# Reading a nanobody's interface with a putative pre-16S rRNA nuclease

The target, a putative pre-16S rRNA nuclease from the Microgenomates group: MKYLGIDFGLRRVGLATSDGELASPLKIIEGKNLKELIKKVLEESMGFDRIVVGMPEGKTGKMVNGFINNLKKHGLEVVEADETLSSREAQSIAVISGVSRKKRKFNDDKAAAIILQNYLDTL

The starting binder, a nanobody (VHH): EVKLVESGGGLVQPGGSLRLSCAASGSTIEDIEMGWYRQTPGKQRDLVADIDVEGDTKYGDSVKGRFTISRDNTKNTVYLQMNSLKPEDTAVYYCYGFDFDGDEYWGQGTQVTVSS

Structure prediction before any mutation:
């Protein structure tokens, strides 16, 4: 079973992949606007059996719900992962190691891998 | 359904300024990414400015530093402040919205003409 992990953001989306055991960072997707970003994510989601999306709380959680509904409308099997510290953990690790603000942008795929790994560990 | 109505277009001399407004109705824009596109005859619509639900902005390369997009969710309105206008800015300007469910919303457009 092929899994895709998603760390959704307004300007950037982190992706990770797994065969069911170990999650690995895949890529970071950017778009000029939300429409392009979602289109690119949909294209990358094809060929995966299950999509795991990280669910933050608050207003961002409402926006992620809309995104999940959009994926489901396209026939994708989507599972919501509980709110995690995955992005915070990735950013904290980057800050501790002295990574610049620009390099922290490149941790979205690592955050997606943490989200996906946490989900896989519950199975 | 969200309906978008632009206003503030018109004729202006090079170097002048205009402020476009986009009034939304039918739903709040609080959770909608908003923006402005422009189109000249025979060409595709080009991104002018985009503002997300958290207020972060993006601009087309040709307008950076001259145009400013803003949103006022309490008035359900988006603005485009256009300064240092050039003849190349002559176009129909469209207000645009996109929600997370994948729905698009377009205004009918307002003409901006920059000419001596």
């Amino acid at each position: 079973m092929k899994y895709l992990g998603i760390d959704f953001g307004l300007r950037r989306v982190g992706l990770a992949t797994s065969d069911g055991e170990l999650a690995s960072p895949l890529k970071i997707i950017e778009g000029k606007n939300l429409k392009e970003l979602i289109k690119k994510v949909l294209e990358e989601s094809m060929g995966f059996d299950r999509i795991v999306v990280g669910m933050p709380e608050g207003k961002t959680g409402k926006m992620v719900n809309g995104f999940i509904n959009n994926l489901k409308k396209h026939g994708l099997e989507v599972v919501e992962a509980d709110e995690t510290l995955s992005s915070r953990e990735a950013q904290s690790i980057a800050v501790i190691s002295g990574v610049s603000r620009k390099k922290r942008k490149f941790n979205d795929d690592k955050a997606a891998a943490i989200i996906l790994q946490n989900y896989l560990d519950t199975l | 359904e969200v309906k978008l109505v632009e206003s503030g277009g018109g004729l202006v001399q090079p170097g002048g300024s205009l402020r476009l407004s986009c009034a939304a109705s039918g739903s709040t824009i609080e959770d909608i990414e908003m923006g402005w596109y422009r189109q000249t005859p025979g060409k595709q619509r080009d991104l002018v400015a985009d503002i997300d639900v958290e207020g972060d902005t993006k601009y087309g390369d040709s307008v950076k530093g001259r145009f400013t997009i803003s949103r006022d969710n309490t008035k359900n309105t988006v603005y485009l402040q256009m300064n240092s206008l050039k003849p190349e800015d002559t176009a129909v300007y469209y207000c645009y919205g996109f929600d997370f469910d994948g729905d698009e919303y377009w205004g009918q457009g307002t003409q901006v003409t920059v000419s001596s």

The site combines target helices, carrying Leu34, Lys35, Met63, Gly66, Asn70 and Lys73, with Phe8 on a strand and Leu10, Arg11, Lys32 and Asn33 in loops. It thus mixes nonpolar surface with positive charge, and all three nanobody binding loops, CDR1 to CDR3, reach it. Numbering is sequential along each chain rather than by an antibody scheme. All structures and binding outcomes here are computational estimates, and none has been measured.

## CDR3 and the target helices

Trial 1 changes the starting binder's aspartate 99, which only grazes target Leu34, to serine. Predicted affinity rises, and Ser99 is kept. Serine makes no more contact, but binder Phe100 gains a backbone hydrogen bond to target Asn70, and binder Asp31 settles against target Lys62. The benefit may be indirect, through how the loop sits.

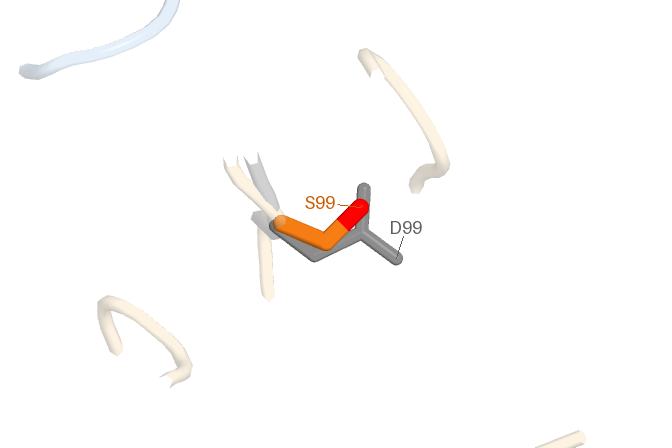
Binder aspartate 99 (gray) to serine (orange), with no target residue, elsewhere blue, close enough to draw. Only one of the repeated predictions is pictured each time, with dashes for its possible hydrogen bonds; the description keeps to bonds found in a majority of the models.

Trial 2 changes aspartate 101, whose backbone hydrogen-bonds to target Lys73, to histidine. Against the best design so far, the predicted effect is negative. The bond survives, and binder Glu33 gains a salt bridge to target Arg11. The likely cost is losing negative charge near Lys73.

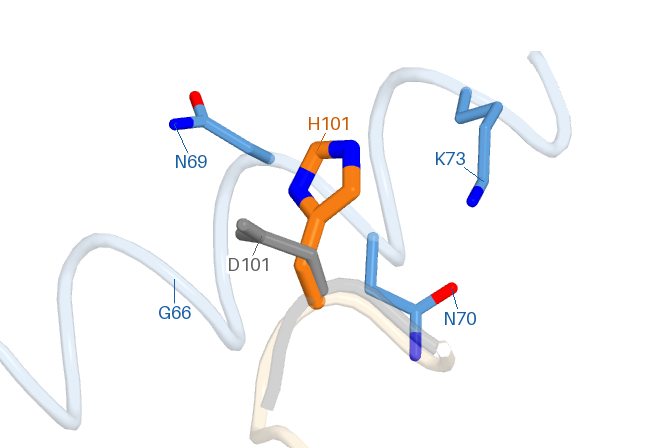
Aspartate 101 to histidine, beside target Gly66, Asn69, Asn70 and Lys73.

In trial 3, phenylalanine 98, lying against target Leu34 and Lys35, goes to leucine. Predicted affinity falls sharply. The variant cannot be placed reliably, so its contacts are unknown; perhaps leucine cannot replace the ring's broad face.

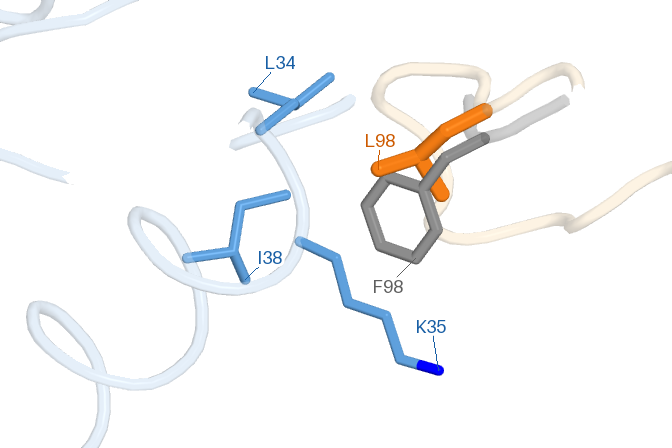
Phenylalanine 98 to leucine, with target Leu34, Lys35 and Ile38.

Trial 4 changes phenylalanine 100 to leucine. The ring nestles among target Phe8, Leu10, Leu34, Met63 and Gly66. Predicted affinity falls. Leucine keeps the backbone bond to target Asn70 but trades Leu10 for Phe67, and probably fills this nonpolar hollow less well. New contacts from binder Glu33 to target Arg11 and binder Asp52 to target Leu10 do not compensate.

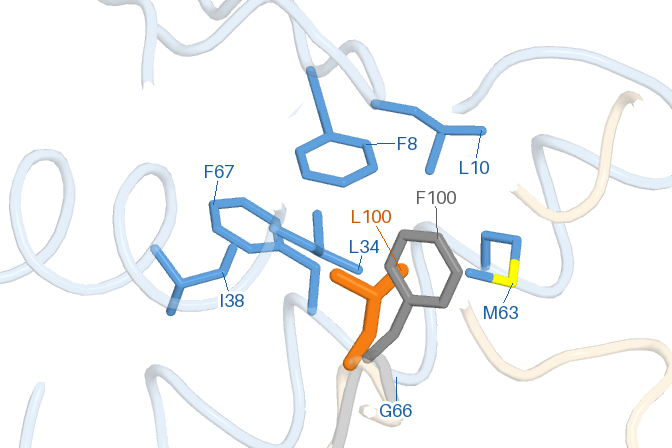
Phenylalanine 100 to leucine, among target Phe8, Leu10, Leu34, Met63 and Phe67.

## CDR2 near target Arg11

Trial 5 changes aspartate 50, now just brushing target Asn33, to glycine. The predicted effect is negative. Glycine holds no stable contact. So little touch is lost that the cause may instead be added flexibility, or the removal of an acid near target Arg11, its salt-bridge partner in the starting model.

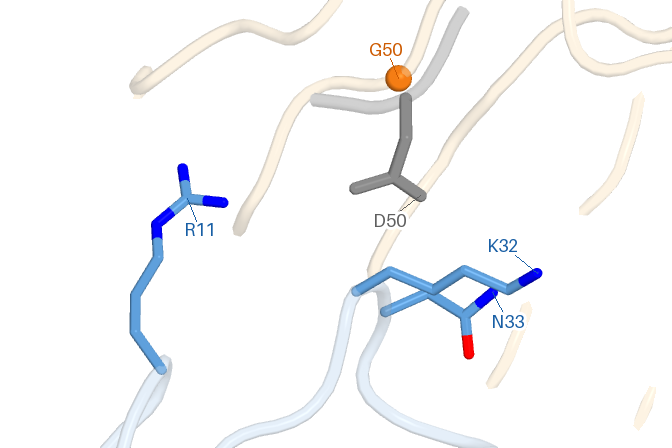
Aspartate 50 to glycine, near target Arg11, Lys32 and Asn33.

Trial 6 changes aspartate 56, in marginal contact with target Arg11, to leucine. Predicted affinity rises, and Leu56 joins Ser99 in the best design so far. Leucine rests against Arg11, while binder Asp31 loses its packing against target Lys62. Arginine has a hydrocarbon stem and a flat head, which plausibly give a nonpolar neighbor useful surface despite the charge.

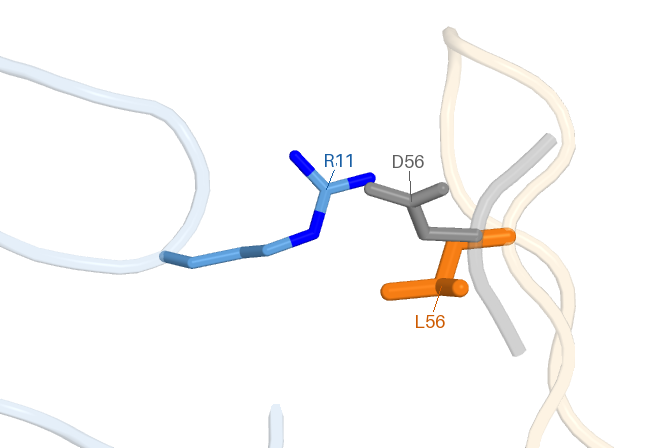
Aspartate 56 to leucine, next to target Arg11.

## CDR3 around target Gly66

Trial 7 changes phenylalanine 100, surrounded by target Phe8, Leu10, Leu34, Met63 and Gly66, to tryptophan. The predicted effect is strongly negative. Tryptophan keeps every contact and adds target Ile38 and Phe67, and binder Asp31 returns to target Lys62. More contacts need not mean a better fit: since the smaller leucine also loses, the hollow seems matched to phenylalanine.

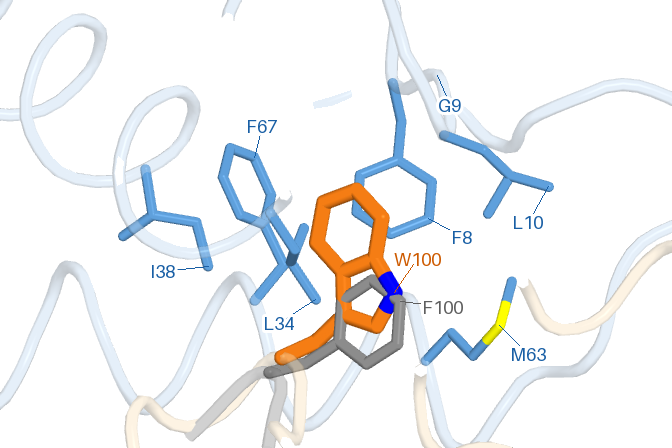
Phenylalanine 100 to tryptophan, among target Phe8, Leu10, Leu34, Ile38, Met63 and Phe67.

In trial 8, aspartate 101, bonded through its backbone to target Lys73, goes to glutamate. The predicted effect is positive, and Glu101 is carried forward with Leu56 and Ser99. It retains the bond and also leans on target Gly66. Unlike histidine, glutamate adds reach while preserving negative charge, which may explain their opposite outcomes.

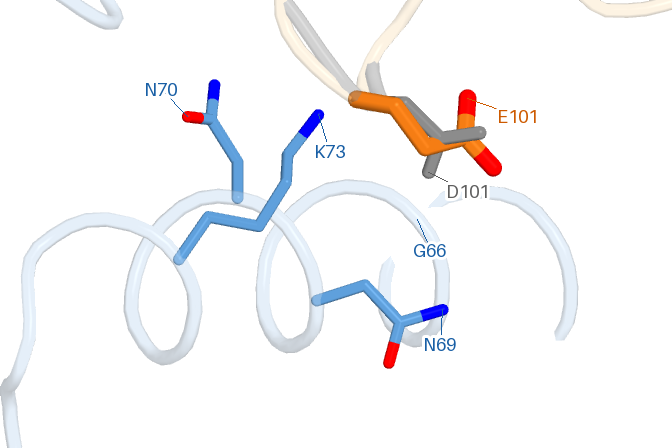
Aspartate 101 to glutamate, beside target Gly66, Asn69, Asn70 and Lys73.

## Around target Leu10 and Leu34

Trial 9 changes valine 53, which touches target Leu10 and Met63, to methionine. Predicted affinity falls steeply. Methionine keeps only Met63, although binder Asp31 and Phe100 pick up target Lys62 and Phe67, respectively. A compact, branched side chain probably fits here better than a long, flexible one.

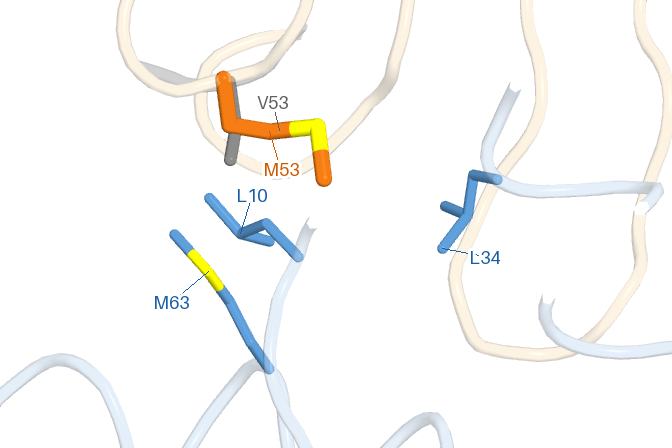
Valine 53 to methionine, with target Leu10, Leu34 and Met63.

Trial 10 changes glutamate 54, resting against target Leu10, to isoleucine. The result is a large fall in predicted affinity. No dependable binding arrangement emerges, so contacts cannot explain it. Evidently a nonpolar neighbor does not guarantee that a nonpolar substitution helps.

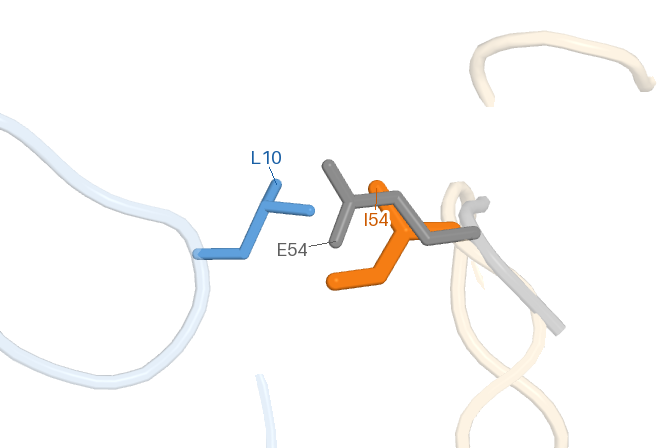
Glutamate 54 to isoleucine near target Leu10, with the variant laid onto the earlier design's pose.

In trial 11, phenylalanine 98, still against target Leu34 and Lys35, goes to isoleucine. The predicted effect is strongly negative. Isoleucine touches both, but binder Val53 loses target Met63 and binder Phe100 loses its bond to target Asn70. Binder Asp31 gains a salt bridge to target Lys62, and binder Tyr37 and Asp50 engage target Asn33. These scattered changes suggest that the ring helps seat the whole nanobody.

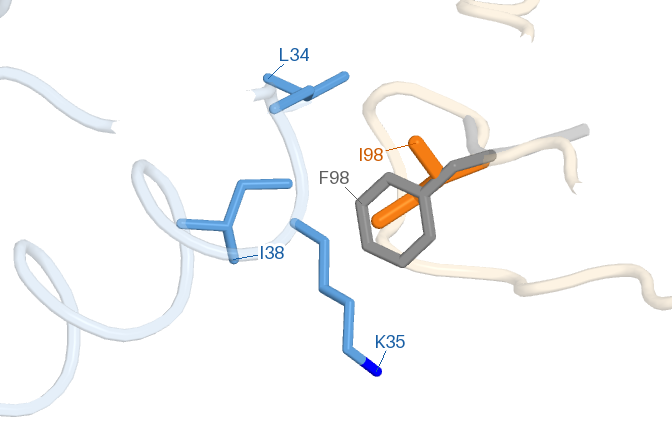
Phenylalanine 98 to isoleucine, with target Leu34, Lys35 and Ile38.

Trial 12 changes lysine 58 to glutamine. The lysine hydrogen-bonds to the backbone of target Lys32 and sits near target Arg11, another positive charge. Predicted affinity is essentially unchanged, so Lys58 stays. Glutamine keeps the bond without the charge, suggesting that the repulsion costs little.

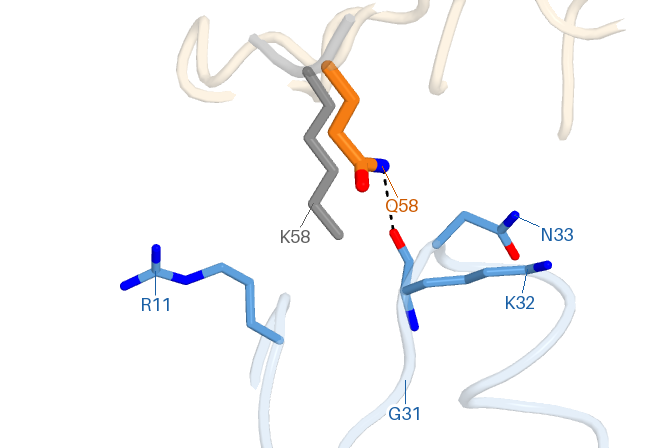
Lysine 58 to glutamine, near target Arg11, Gly31, Lys32 and Asn33.

Trial 13 changes glutamate 54, the neighbor of target Leu10, to serine. Predicted affinity falls by a wide margin. Serine hydrogen-bonds to target Arg11 but gives up Leu10, apparently a poor exchange for glutamate's length and charge.

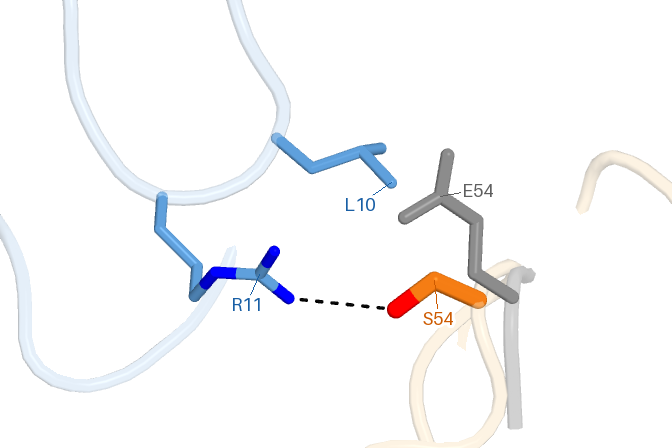
Glutamate 54 to serine, beside target Leu10 and Arg11.

Trial 14 changes glutamate 33, in CDR1, to isoleucine. The glutamate lies against target Leu34 and hydrogen-bonds to its backbone. A large negative predicted effect follows. Isoleucine still touches Leu34, but its side chain cannot form the bond, which is the likely cost. Binder Val53 also loses target Leu10, while binder Asp31 and Phe98 gain target Lys62 and Ile38, respectively.

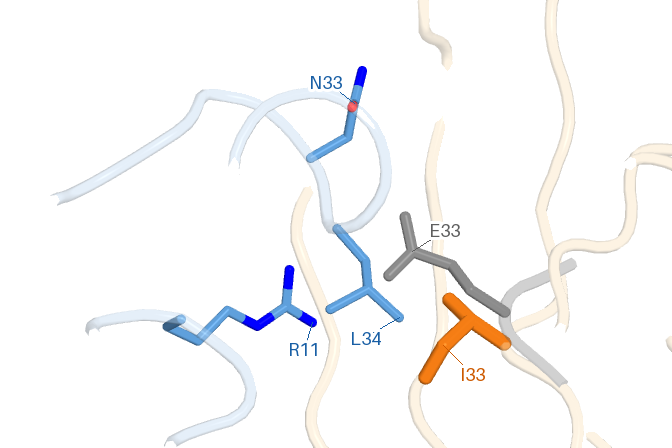
Glutamate 33 to isoleucine, with target Arg11, Asn33 and Leu34.

In trial 15, glutamate 54, packed against target Leu10, goes to asparagine. Predicted affinity falls sharply. The nanobody shifts on the target, and asparagine finds no lasting contact. Isoleucine, serine and asparagine are all shorter than glutamate and uncharged, so reach, charge or both may matter.

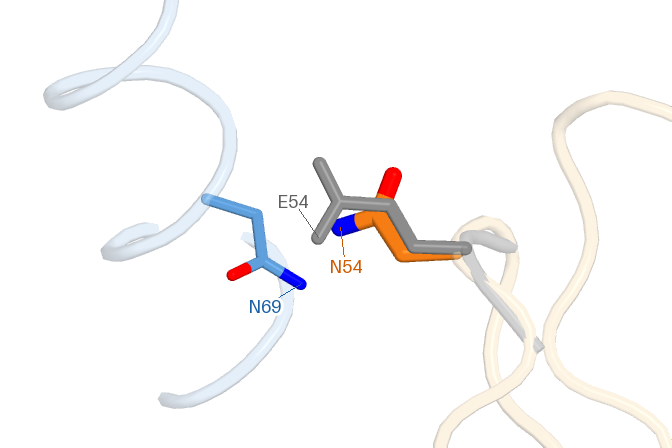
Glutamate 54 to asparagine near target Asn69, with the old binder laid onto the new pose.

## CDR3 near target Ile38

Trial 16 changes glycine 102, which scarcely meets target Asn70, to leucine. The predicted effect is strongly negative. Leucine contacts target Ile38, Gly66 and Asn70, binder Asp31 pairs with target Lys59 and Lys62, and binder Tyr37 bonds to target Asn33. However, binder Val53 loses both its partners and binder Lys58 loses its hydrogen bond. The added bulk may lever CDR2 out of place.

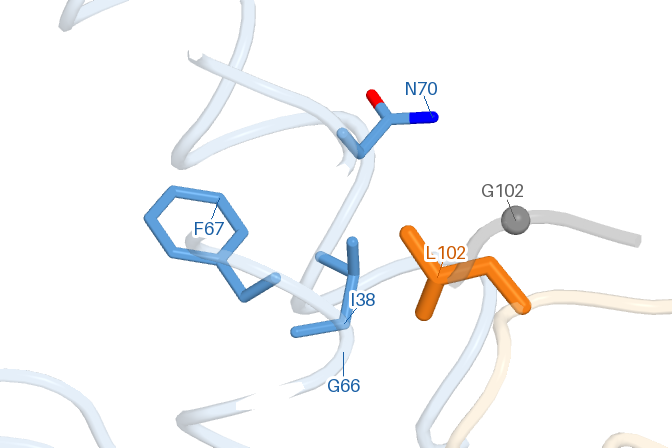
Glycine 102 to leucine, among target Ile38, Gly66, Phe67 and Asn70.

Trial 17 changes phenylalanine 98, the partner of target Leu34 and Lys35, to threonine. Predicted affinity falls steeply. The model offers no trustworthy placement, but with leucine and isoleucine also faring badly, the large aromatic ring appears important.

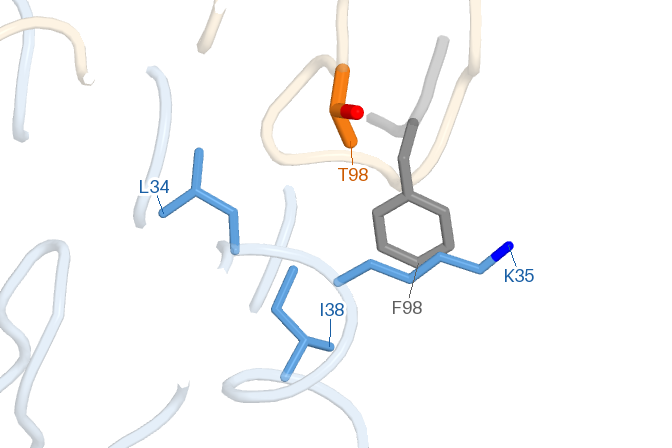
Phenylalanine 98 to threonine, with target Leu34, Lys35 and Ile38.

## The whole interface

The best design overall carries aspartate 56 to leucine, aspartate 99 to serine and aspartate 101 to glutamate. Its predicted affinity is far above that of the starting binder, and its interface is modelled with confidence.

Its sequence: EVKLVESGGGLVQPGGSLRLSCAASGSTIEDIEMGWYRQTPGKQRDLVADIDVEGLTKYGDSVKGRFTISRDNTKNTVYLQMNSLKPEDTAVYYCYGFSFEGDEYWGQGTQVTVSS

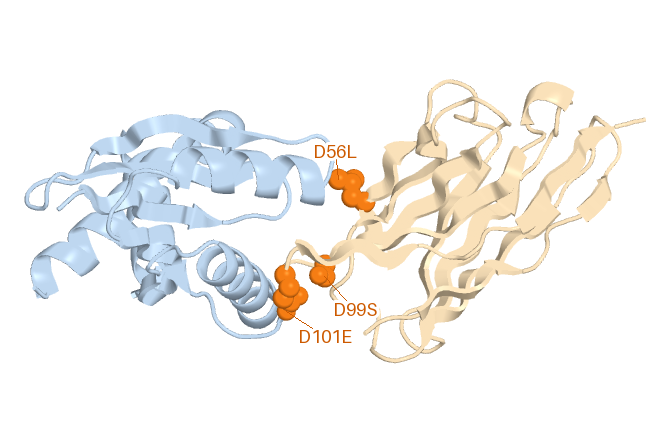
The final complex, target pale blue and binder pale orange, with side chains that differ from the start as orange spheres.

The predictions favor a binder built around two phenylalanines: Phe98 against target Leu34 and Lys35, and Phe100 in the hollow lined by target Phe8, Leu10, Leu34 and Met63. Around them, they favor compact Val53, long, acidic Glu54, and Glu33 hydrogen-bonded to the target backbone. Leucine at 56 suits target Arg11, serine is preferred to aspartate at 99, and position 58 accepts lysine or glutamine. Binder Glu101 suits the surface by target Gly66 and Lys73, while binder Asp103 and Glu104, both untested, form modelled salt bridges with target Lys73 and Lys35, respectively.

The same predictions argue against replacing either phenylalanine, lengthening position 53, adding bulk at Gly102, or removing the acids at 33, 50, 54 and 101. They favor extra contact where it leaves the central fit undisturbed.